# Substitutions in a minibinder against a Comamonas DUF7709 protein

The target is a DUF7709 domain-containing protein from Comamonas.

Target sequence, possibly one domain of the protein: MTSTTAPASDALHVAELSRVNQKITDGAADLPAVTLKDGSRVQTGTVATMLYNIALYNAGERGAVEQELKMAIPTLFKVGLFELFPPQQWIDGDNPGRSFVGTHARAYLNAAG

Starting minibinder, 84 residues: SLKEKYKKQLKELAKAKTKEEAKKLVKKILRPLLDKDVDLSKGHLIRKTENYILLVLILIANGDFDEKDEEVLNTDIDKLLDSN

Structure prediction before any mutation:
């Protein structure tokens, strides 16, 4: 039995990111998701939520902030953010929250191939 | 002001004619946001700016940038950033 799990996996990931990204809406309406040509979906607000959580990480917050930063990484790869800013550049800087993202982005890339 | 800076940068991005130009402009806008902690009190402005950048990144990822989506092309950047 083979199944098309990618669309269902995308929907679950988008729903999780939608909840996480409510952090930046301050009670506003839900942020939309956008469908790519291959049928996968990308949750908007993900870059802004990452920037917000990097600031919280640098202020000393851990736990949920760490999980939310890691959760964003597949979407950030999908939209090409790490093509523009390779993970090593984030790691080599002097910003702990950026280094956290860069380290996990590199781990994600290595696991994929 | 920060709002006026983002208006200028997004208007430049909207005029980009190739995905390489768009990529360079996205890097220019995002680098200072990545290099410094974001001012958390300005979350509305950051969210609006990021949404436009994400739409452009999506066009790049789809390979459709040279035939920009009409919604992205018709974005009124002044209205986008001036709304509450």
């Amino acid at each position: 039995m083979t199944s098309t799990t990618a669309p269902a996996s995308d929907a679950l990931h988008v729903a999780e990111l939608s909840r996480v990204n409510q952090k930046i809406t301050d009670g506003a309406a839900d942020l939309p998701a956008v469908t790519l040509k291959d049928g996968s979906r990308v949750q908007t607000g993900t870059v802004a939520t990452m920037l917000y959580n990097i600031a919280l990480y640098n202020a000393g917050e851990r736990g949920a902030v760490e999980q939310e930063l890691k959760m964003a990484i597949p979407t950030l790869f999908k939209v090409g953010l790490f093509e523009l800013f390779p993970p090593q550049q984030w790691i080599d800087g002097d910003n702990p929250g950026r280094s956290f993202v860069g380290t996990h982005a590199r781990a994600y890339l290595n696991a994929a191939g | 002001s920060l709002k006026e800076k983002y208006k200028k940068q997004l208007k430049e991005l909207a005029k980009a004619k190739t995905k390489e130009e768009a990529k360079k402009l996205v890097k220019k806008i995002l680098r200072p946001l990545l290099d410094k902690d974001v001012d958390l009190s300005k979350g509305h402005l950051i969210r609006k700016t990021e949404n436009y950048i994400l739409l452009v990144l999506i066009l790049i990822a789809n390979g459709d940038f040279d035939e920009k989506d009409e919604e992205v092309l018709n974005t009124d950047i002044d209205k986008l950033l001036d709304s509450n």

The site is largely helical, with adjoining strands and loops. It mixes nonpolar target residues such as Leu51, Tyr52 and Phe85 with charged ones such as Glu83 and Arg98. All structures and outcomes here are computed predictions, not experimental measurements.

Each variant is compared with the working design, the best so far, which is initially the starting minibinder.

## L57F

What does a larger, aromatic residue do at binder position 57 in helix 3?

Prediction: L57F is harmless. Neither leucine nor phenylalanine keeps in contact with the target, and the working design stays unchanged.

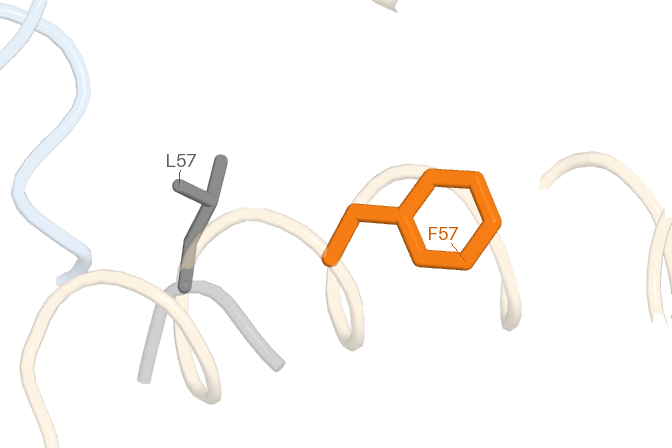
L57F with the old binder overlaid on the new pose, old side chain gray and new orange; target residues, elsewhere blue, are too distant to appear. These views use one predicted model apiece and draw its polar contacts as dashes; only those that persist from model to model count as bonds in the text.

## L40I

Does side-chain branching matter at binder loop position 40?

Prediction: L40I is harmless, but is not kept. Isoleucine rests on target Tyr52, Ala55 and Leu56 just as leucine does, suggesting that this patch accepts either shape.

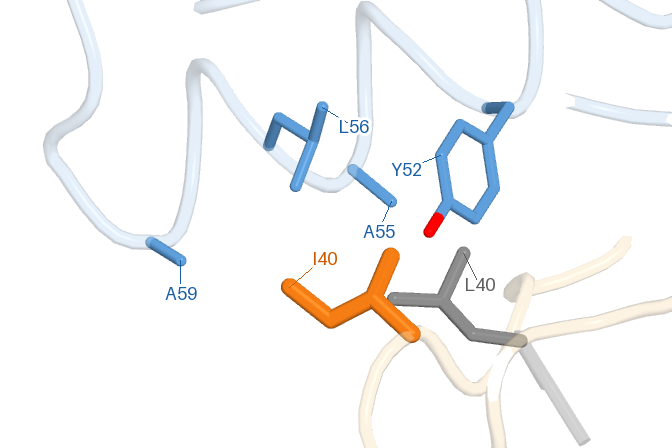
L40I beside target Tyr52, Ala55 and Leu56.

## L34D and I46L

What follows from aspartate in binder helix 2 and leucine in helix 3?

Prediction: The pair is very harmful and is dropped. Binder Leu34 had packed against target Phe85, its backbone hydrogen-bonded to target Arg98, while binder Ile46 met target Ala48. The variant has no reliable pose. Charge beside a nonpolar surface may be responsible, but neither substitution is tested alone.

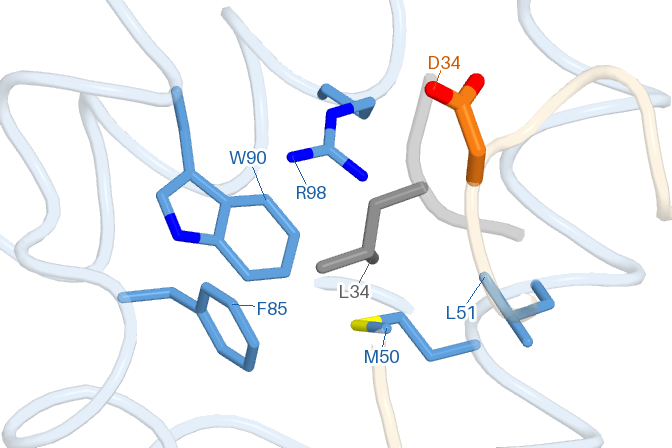
L34D with target Phe85, Trp90 and Arg98.

## K23Y and L34V

How does binder helix 2 fare with tyrosine at 23 and valine at 34?

Prediction: Together they are strongly harmful and are discarded. Binder Lys23 had formed a salt bridge with target Glu83 and touched Leu84; now the binder cannot be placed confidently. Tyrosine lacks the charge, and valine may not reach target Phe85 as leucine did, so either could contribute.

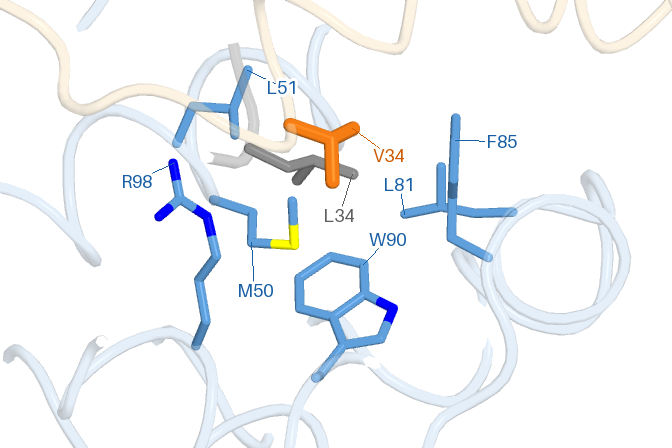
L34V with target Leu81, Phe85 and Trp90.

## L34K

What happens when binder Leu34 alone becomes lysine?

Prediction: L34K is very harmful, so leucine stays. The pose becomes uncertain, leaving no new contacts to interpret. Every variant replacing Leu34 fares badly, which suggests that the surface around target Phe85 favors leucine's size and nonpolar character.

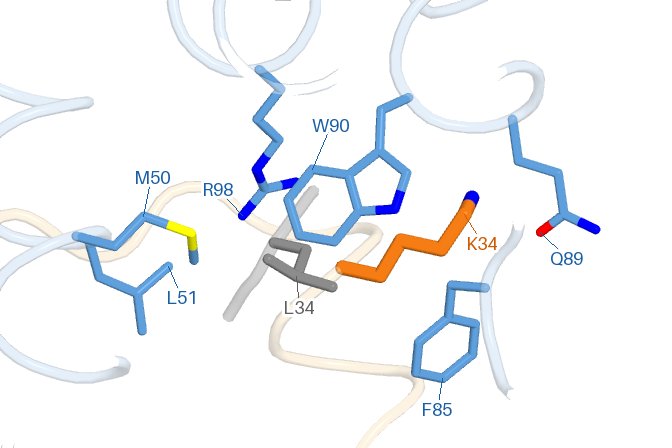
L34K near target Phe85, Trp90 and Arg98.

## L33K and D37T

What comes of lysine in binder helix 2 and threonine in the following loop?

Prediction: This combination is harmful and is set aside. Binder Leu33 had grazed target Leu51, and binder Asp37 had hydrogen-bonded to target Asn58. Without a dependable pose or separate variants, the cause remains unresolved.

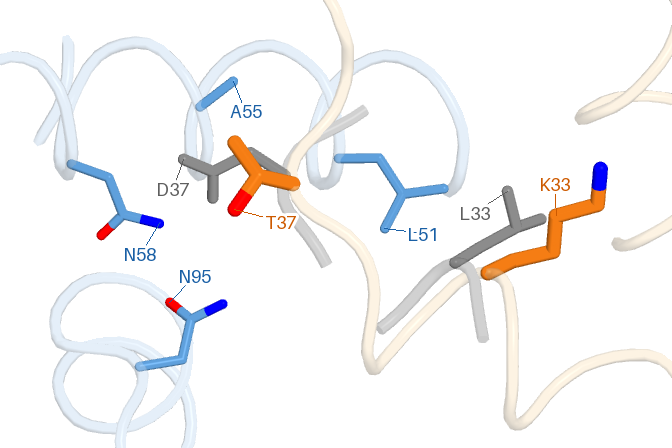
L33K and D37T with target Leu51, Ala55 and Asn58.

## E50K

Does reversing the charge at binder position 50 in helix 3 matter?

Prediction: E50K is harmless. Neither glutamate nor lysine engages the target steadily in this design, which may explain the indifference. Glutamate remains.

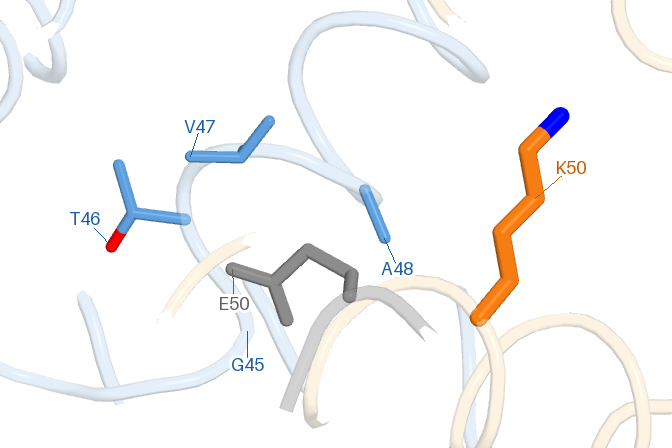
E50K with target Gly45, Val47 and Ala48.

## G43M and L54F

What do two larger side chains do in binder helix 3?

Prediction: The pair is very helpful and enters the working design. Neither binder Gly43 nor Leu54 had a lasting target contact. Met43 now lies against target Ile24, Ala48 and Tyr52, while Phe54 covers target Val42, Gln43, Thr44, Val47 and Val79.

Binder Arg47 also gains a hydrogen bond to the backbone of target Ile24, and binder Ile58 reaches target Val42, although binder Leu40 leaves target Ala55. Burying more nonpolar surface probably helps, and replacing glycine may steady the helix, but neither substitution can be credited alone.

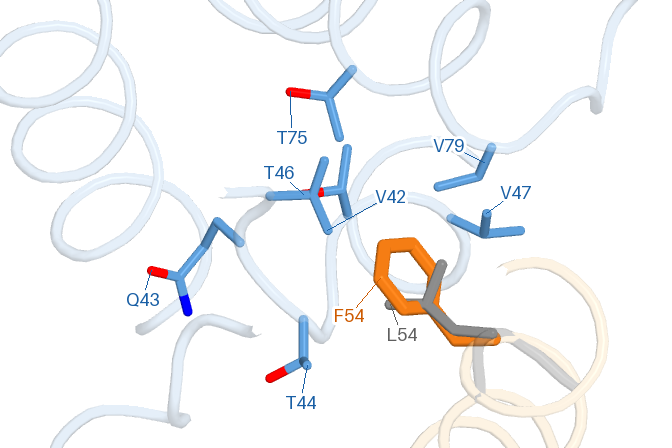
L54F among target Val42, Thr44, Val47 and Val79.

## E50V

How does valine compare with glutamate at binder position 50 now?

Prediction: E50V is helpful and is carried forward. With helix 3 engaged, Glu50 had touched target Gly45, Val47 and Ala48 and hydrogen-bonded to the Val47 backbone. Valine gives up that bond but still packs against Val47 and Ala48. Binder Asn51 gains a hydrogen bond to the backbone of target Gly45, and binder Phe54 reaches target Thr75. Once this position is in the interface, a small nonpolar group likely costs less to bury than a charge.

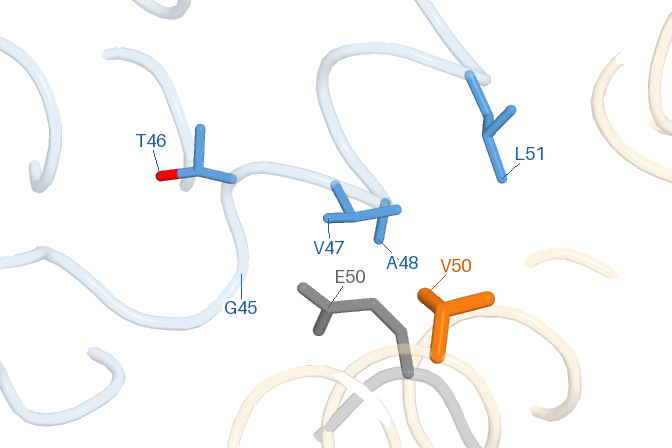
E50V beside target Gly45, Val47 and Ala48.

## D37H and I58Y

What is the effect of histidine in the binder loop and tyrosine in helix 3?

Prediction: The combination is severely harmful and is rejected. Binder His37 touches target Asn58 but lacks aspartate's hydrogen bond to it and contact with Ala55. Binder Ile58 had nestled against target Val34, Leu36 and Val42, whereas tyrosine finds no stable contact. Binder Phe54 also loses target Val47 and Thr75, and binder Leu57 loses target Val79. Tyrosine may be too bulky here, though its effect is not isolated.

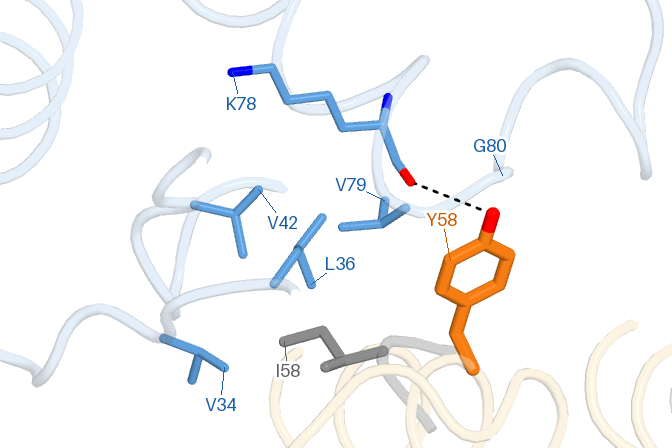
I58Y with target Val34, Leu36 and Val42.

## L55F

What does phenylalanine do at binder position 55 in helix 3?

Prediction: L55F is harmless and is not adopted. The ring settles on target Val34 and Thr44, which leucine only brushed. However, binder Met43 loses target Ile24 and binder Asn51 loses its bond to target Gly45, so gains and losses may cancel.

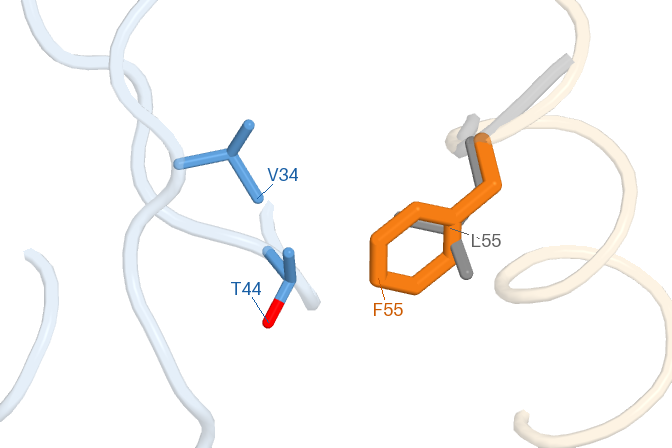
L55F beside target Val34 and Thr44.

## K36Y and V38L

How does the binder loop respond to tyrosine at 36 and leucine at 38?

Prediction: These substitutions are harmless together, leaving the working design unchanged. Position 36 stays free of the target, and Leu38 meets target Leu51 as valine did. Binder Asp37 loses target Ala55 and Asn58, perhaps offset by binder Val50 reaching target Leu51 and a backbone hydrogen bond from binder Leu34 to target Asn95.

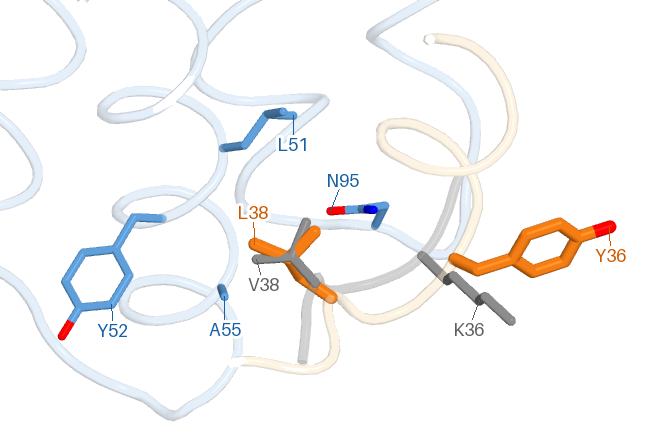
K36Y and V38L with target Leu51, Tyr52 and Asn95.

## K27I and L30Q

What if binder helix 2 becomes nonpolar at 27 and polar at 30?

Prediction: The exchange is harmless, though not retained. Position 27 still touches target Leu84 and Phe85, and position 30 still touches Phe85, while binder Leu33 loses target Leu51. This packing appears to tolerate varied chemistry.

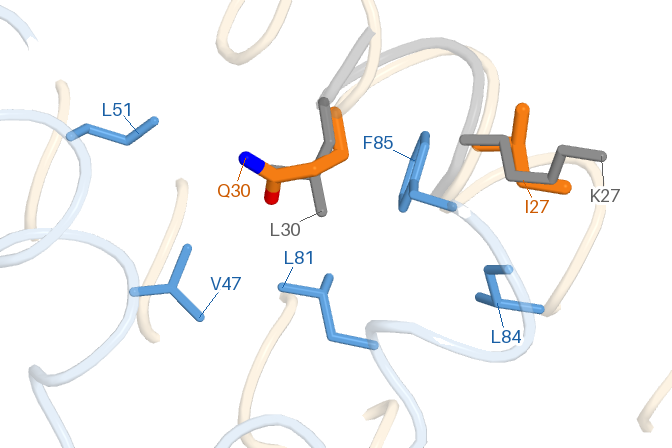
K27I and L30Q near target Leu51, Leu84 and Phe85.

## L30F and L33M

How do phenylalanine and methionine compare with these leucines of binder helix 2?

Prediction: The pair is harmless, and the leucines stay. Phe30 extends beyond target Phe85 to Val47, Leu51 and Leu81, while Met33 preserves contact with target Leu51. Among other shifts, binder Asn51 loses its bond to target Gly45. Broader packing need not improve a design.

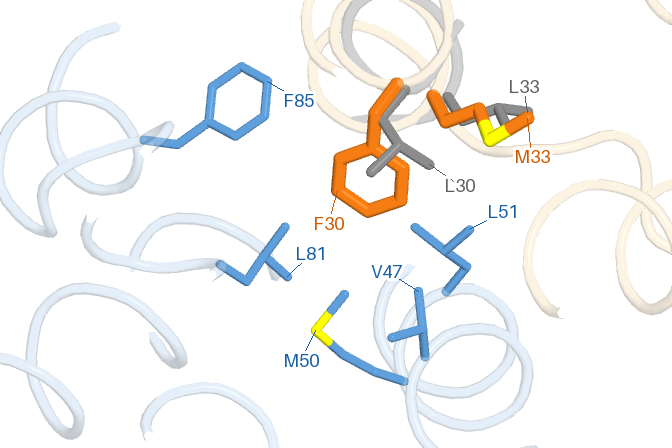
L30F and L33M with target Val47, Leu51, Leu81 and Phe85.

## A61S

Does a hydroxyl matter at binder position 61 in helix 3?

Prediction: A61S is harmless but is left out. Serine rests on target Val79, whereas alanine only skimmed Lys78 and Val79. Target Lys37 trades contacts with binder Asn62 for packing with binder Asp64, apparently to little effect.

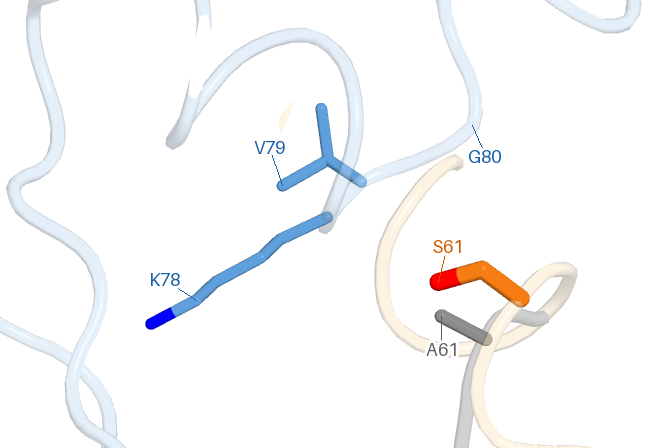
A61S beside target Lys78 and Val79.

## D37I

What happens when binder loop residue Asp37 becomes nonpolar?

Prediction: D37I is harmless, and aspartate is retained. Isoleucine touches target Asn58 without the hydrogen bond, and binder Leu40 takes over contact with target Ala55. That bond seems dispensable, hinting that the partner substitutions mattered in the D37T and D37H variants.

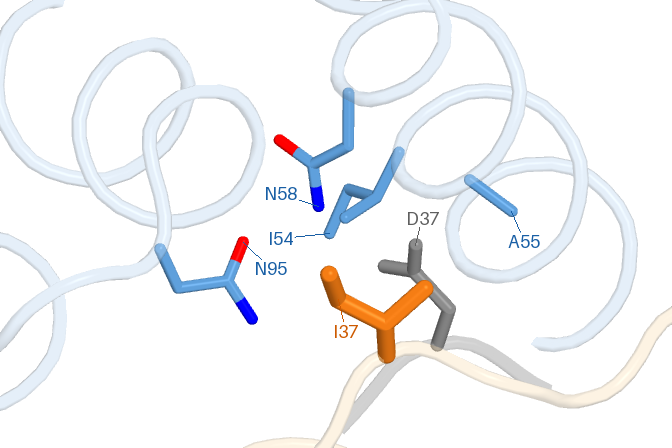
D37I with target Ala55 and Asn58.

## N51Q

What does a longer amide do at binder position 51 in helix 3?

Prediction: N51Q is harmless and goes no further. Glutamine keeps the hydrogen bond to the backbone of target Gly45 and adds one to Thr44. The new bond may merely repay the cost of displacing water.

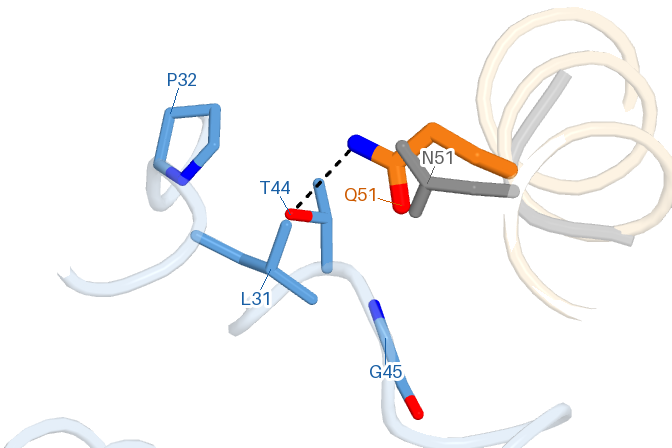
N51Q near target Thr44 and Gly45.

## K27V

How does valine compare with binder Lys27 in helix 2?

Prediction: K27V is harmless, with lysine remaining in the working design. Either side chain lies against target Leu84 and Phe85, suggesting, as with isoleucine, that this contact needs no charge.

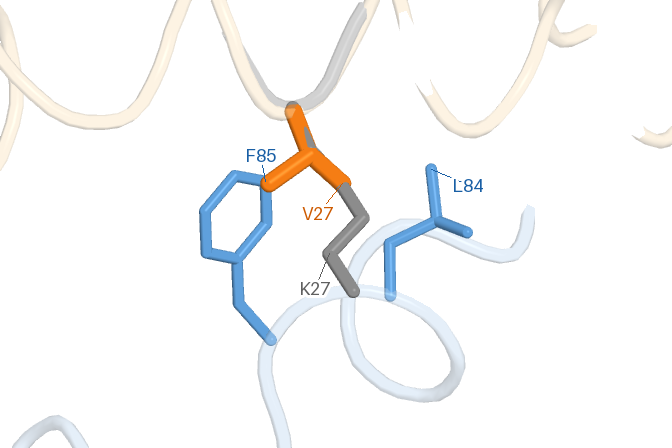
K27V beside target Leu84 and Phe85.

## F54R

What follows when binder Phe54 in helix 3 becomes arginine?

Prediction: F54R is harmful, so phenylalanine stays. Arginine keeps target Thr44 and Val79 but loses Val42, Gln43, Val47 and Thr75. Despite some new packing nearby, binder Arg47 and Asn51 lose their hydrogen bonds to the target backbone. A flexible, charged chain probably fills this valine-rich patch less well than a ring.

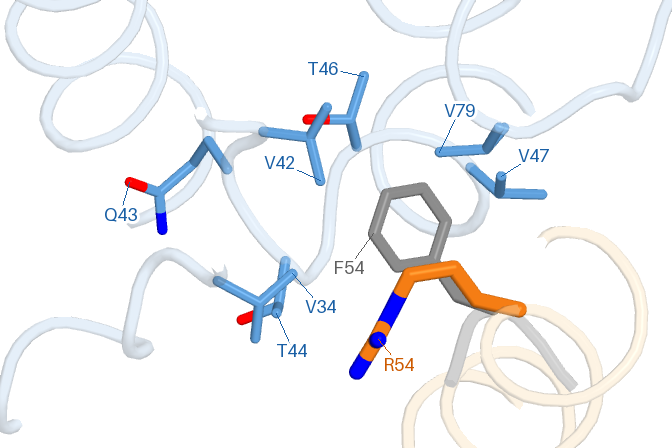
F54R among target Val42, Thr44, Val47 and Val79.

## What this target wants from a binder

The best design overall carries G43M, E50V and L54F. It is predicted to be far better than the start, with a confidently modelled interface.

Final sequence: SLKEKYKKQLKELAKAKTKEEAKKLVKKILRPLLDKDVDLSKMHLIRKTVNYIFLVLILIANGDFDEKDEEVLNTDIDKLLDSN

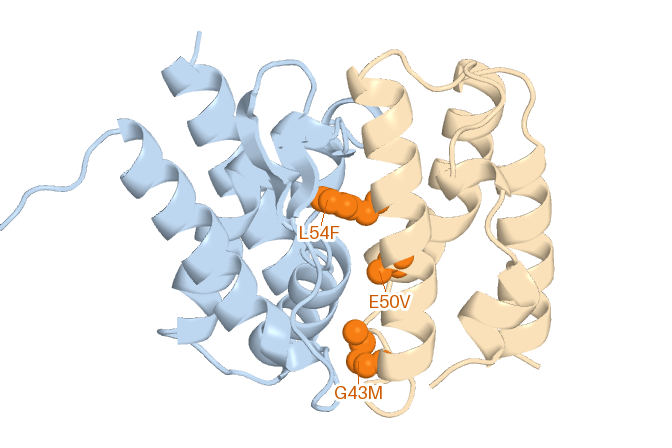
The final complex, target pale blue and binder pale orange, with side chains that differ from the start as orange spheres.

The predictions favor nonpolar packing from two binder helices. On helix 2, they favor leucine at 34 against target Phe85 and Trp90. On helix 3, they favor methionine at 43 by target Ile24 and Tyr52 together with phenylalanine at 54 among target Val42, Val47 and Val79. A small nonpolar residue suits binder position 50, and isoleucine at 58 fits against the target's strands.

Binder positions 27, 30, 37, 38, 40, 51, 55 and 61 tolerate some variation without predicted gain. The predictions argue against charge at binder positions 34 and 54, and against glutamate at 50 once helix 3 is engaged. Tyrosine at 23 or 58, valine at 34 and lysine at 33 also warrant caution, although each appears only alongside another substitution.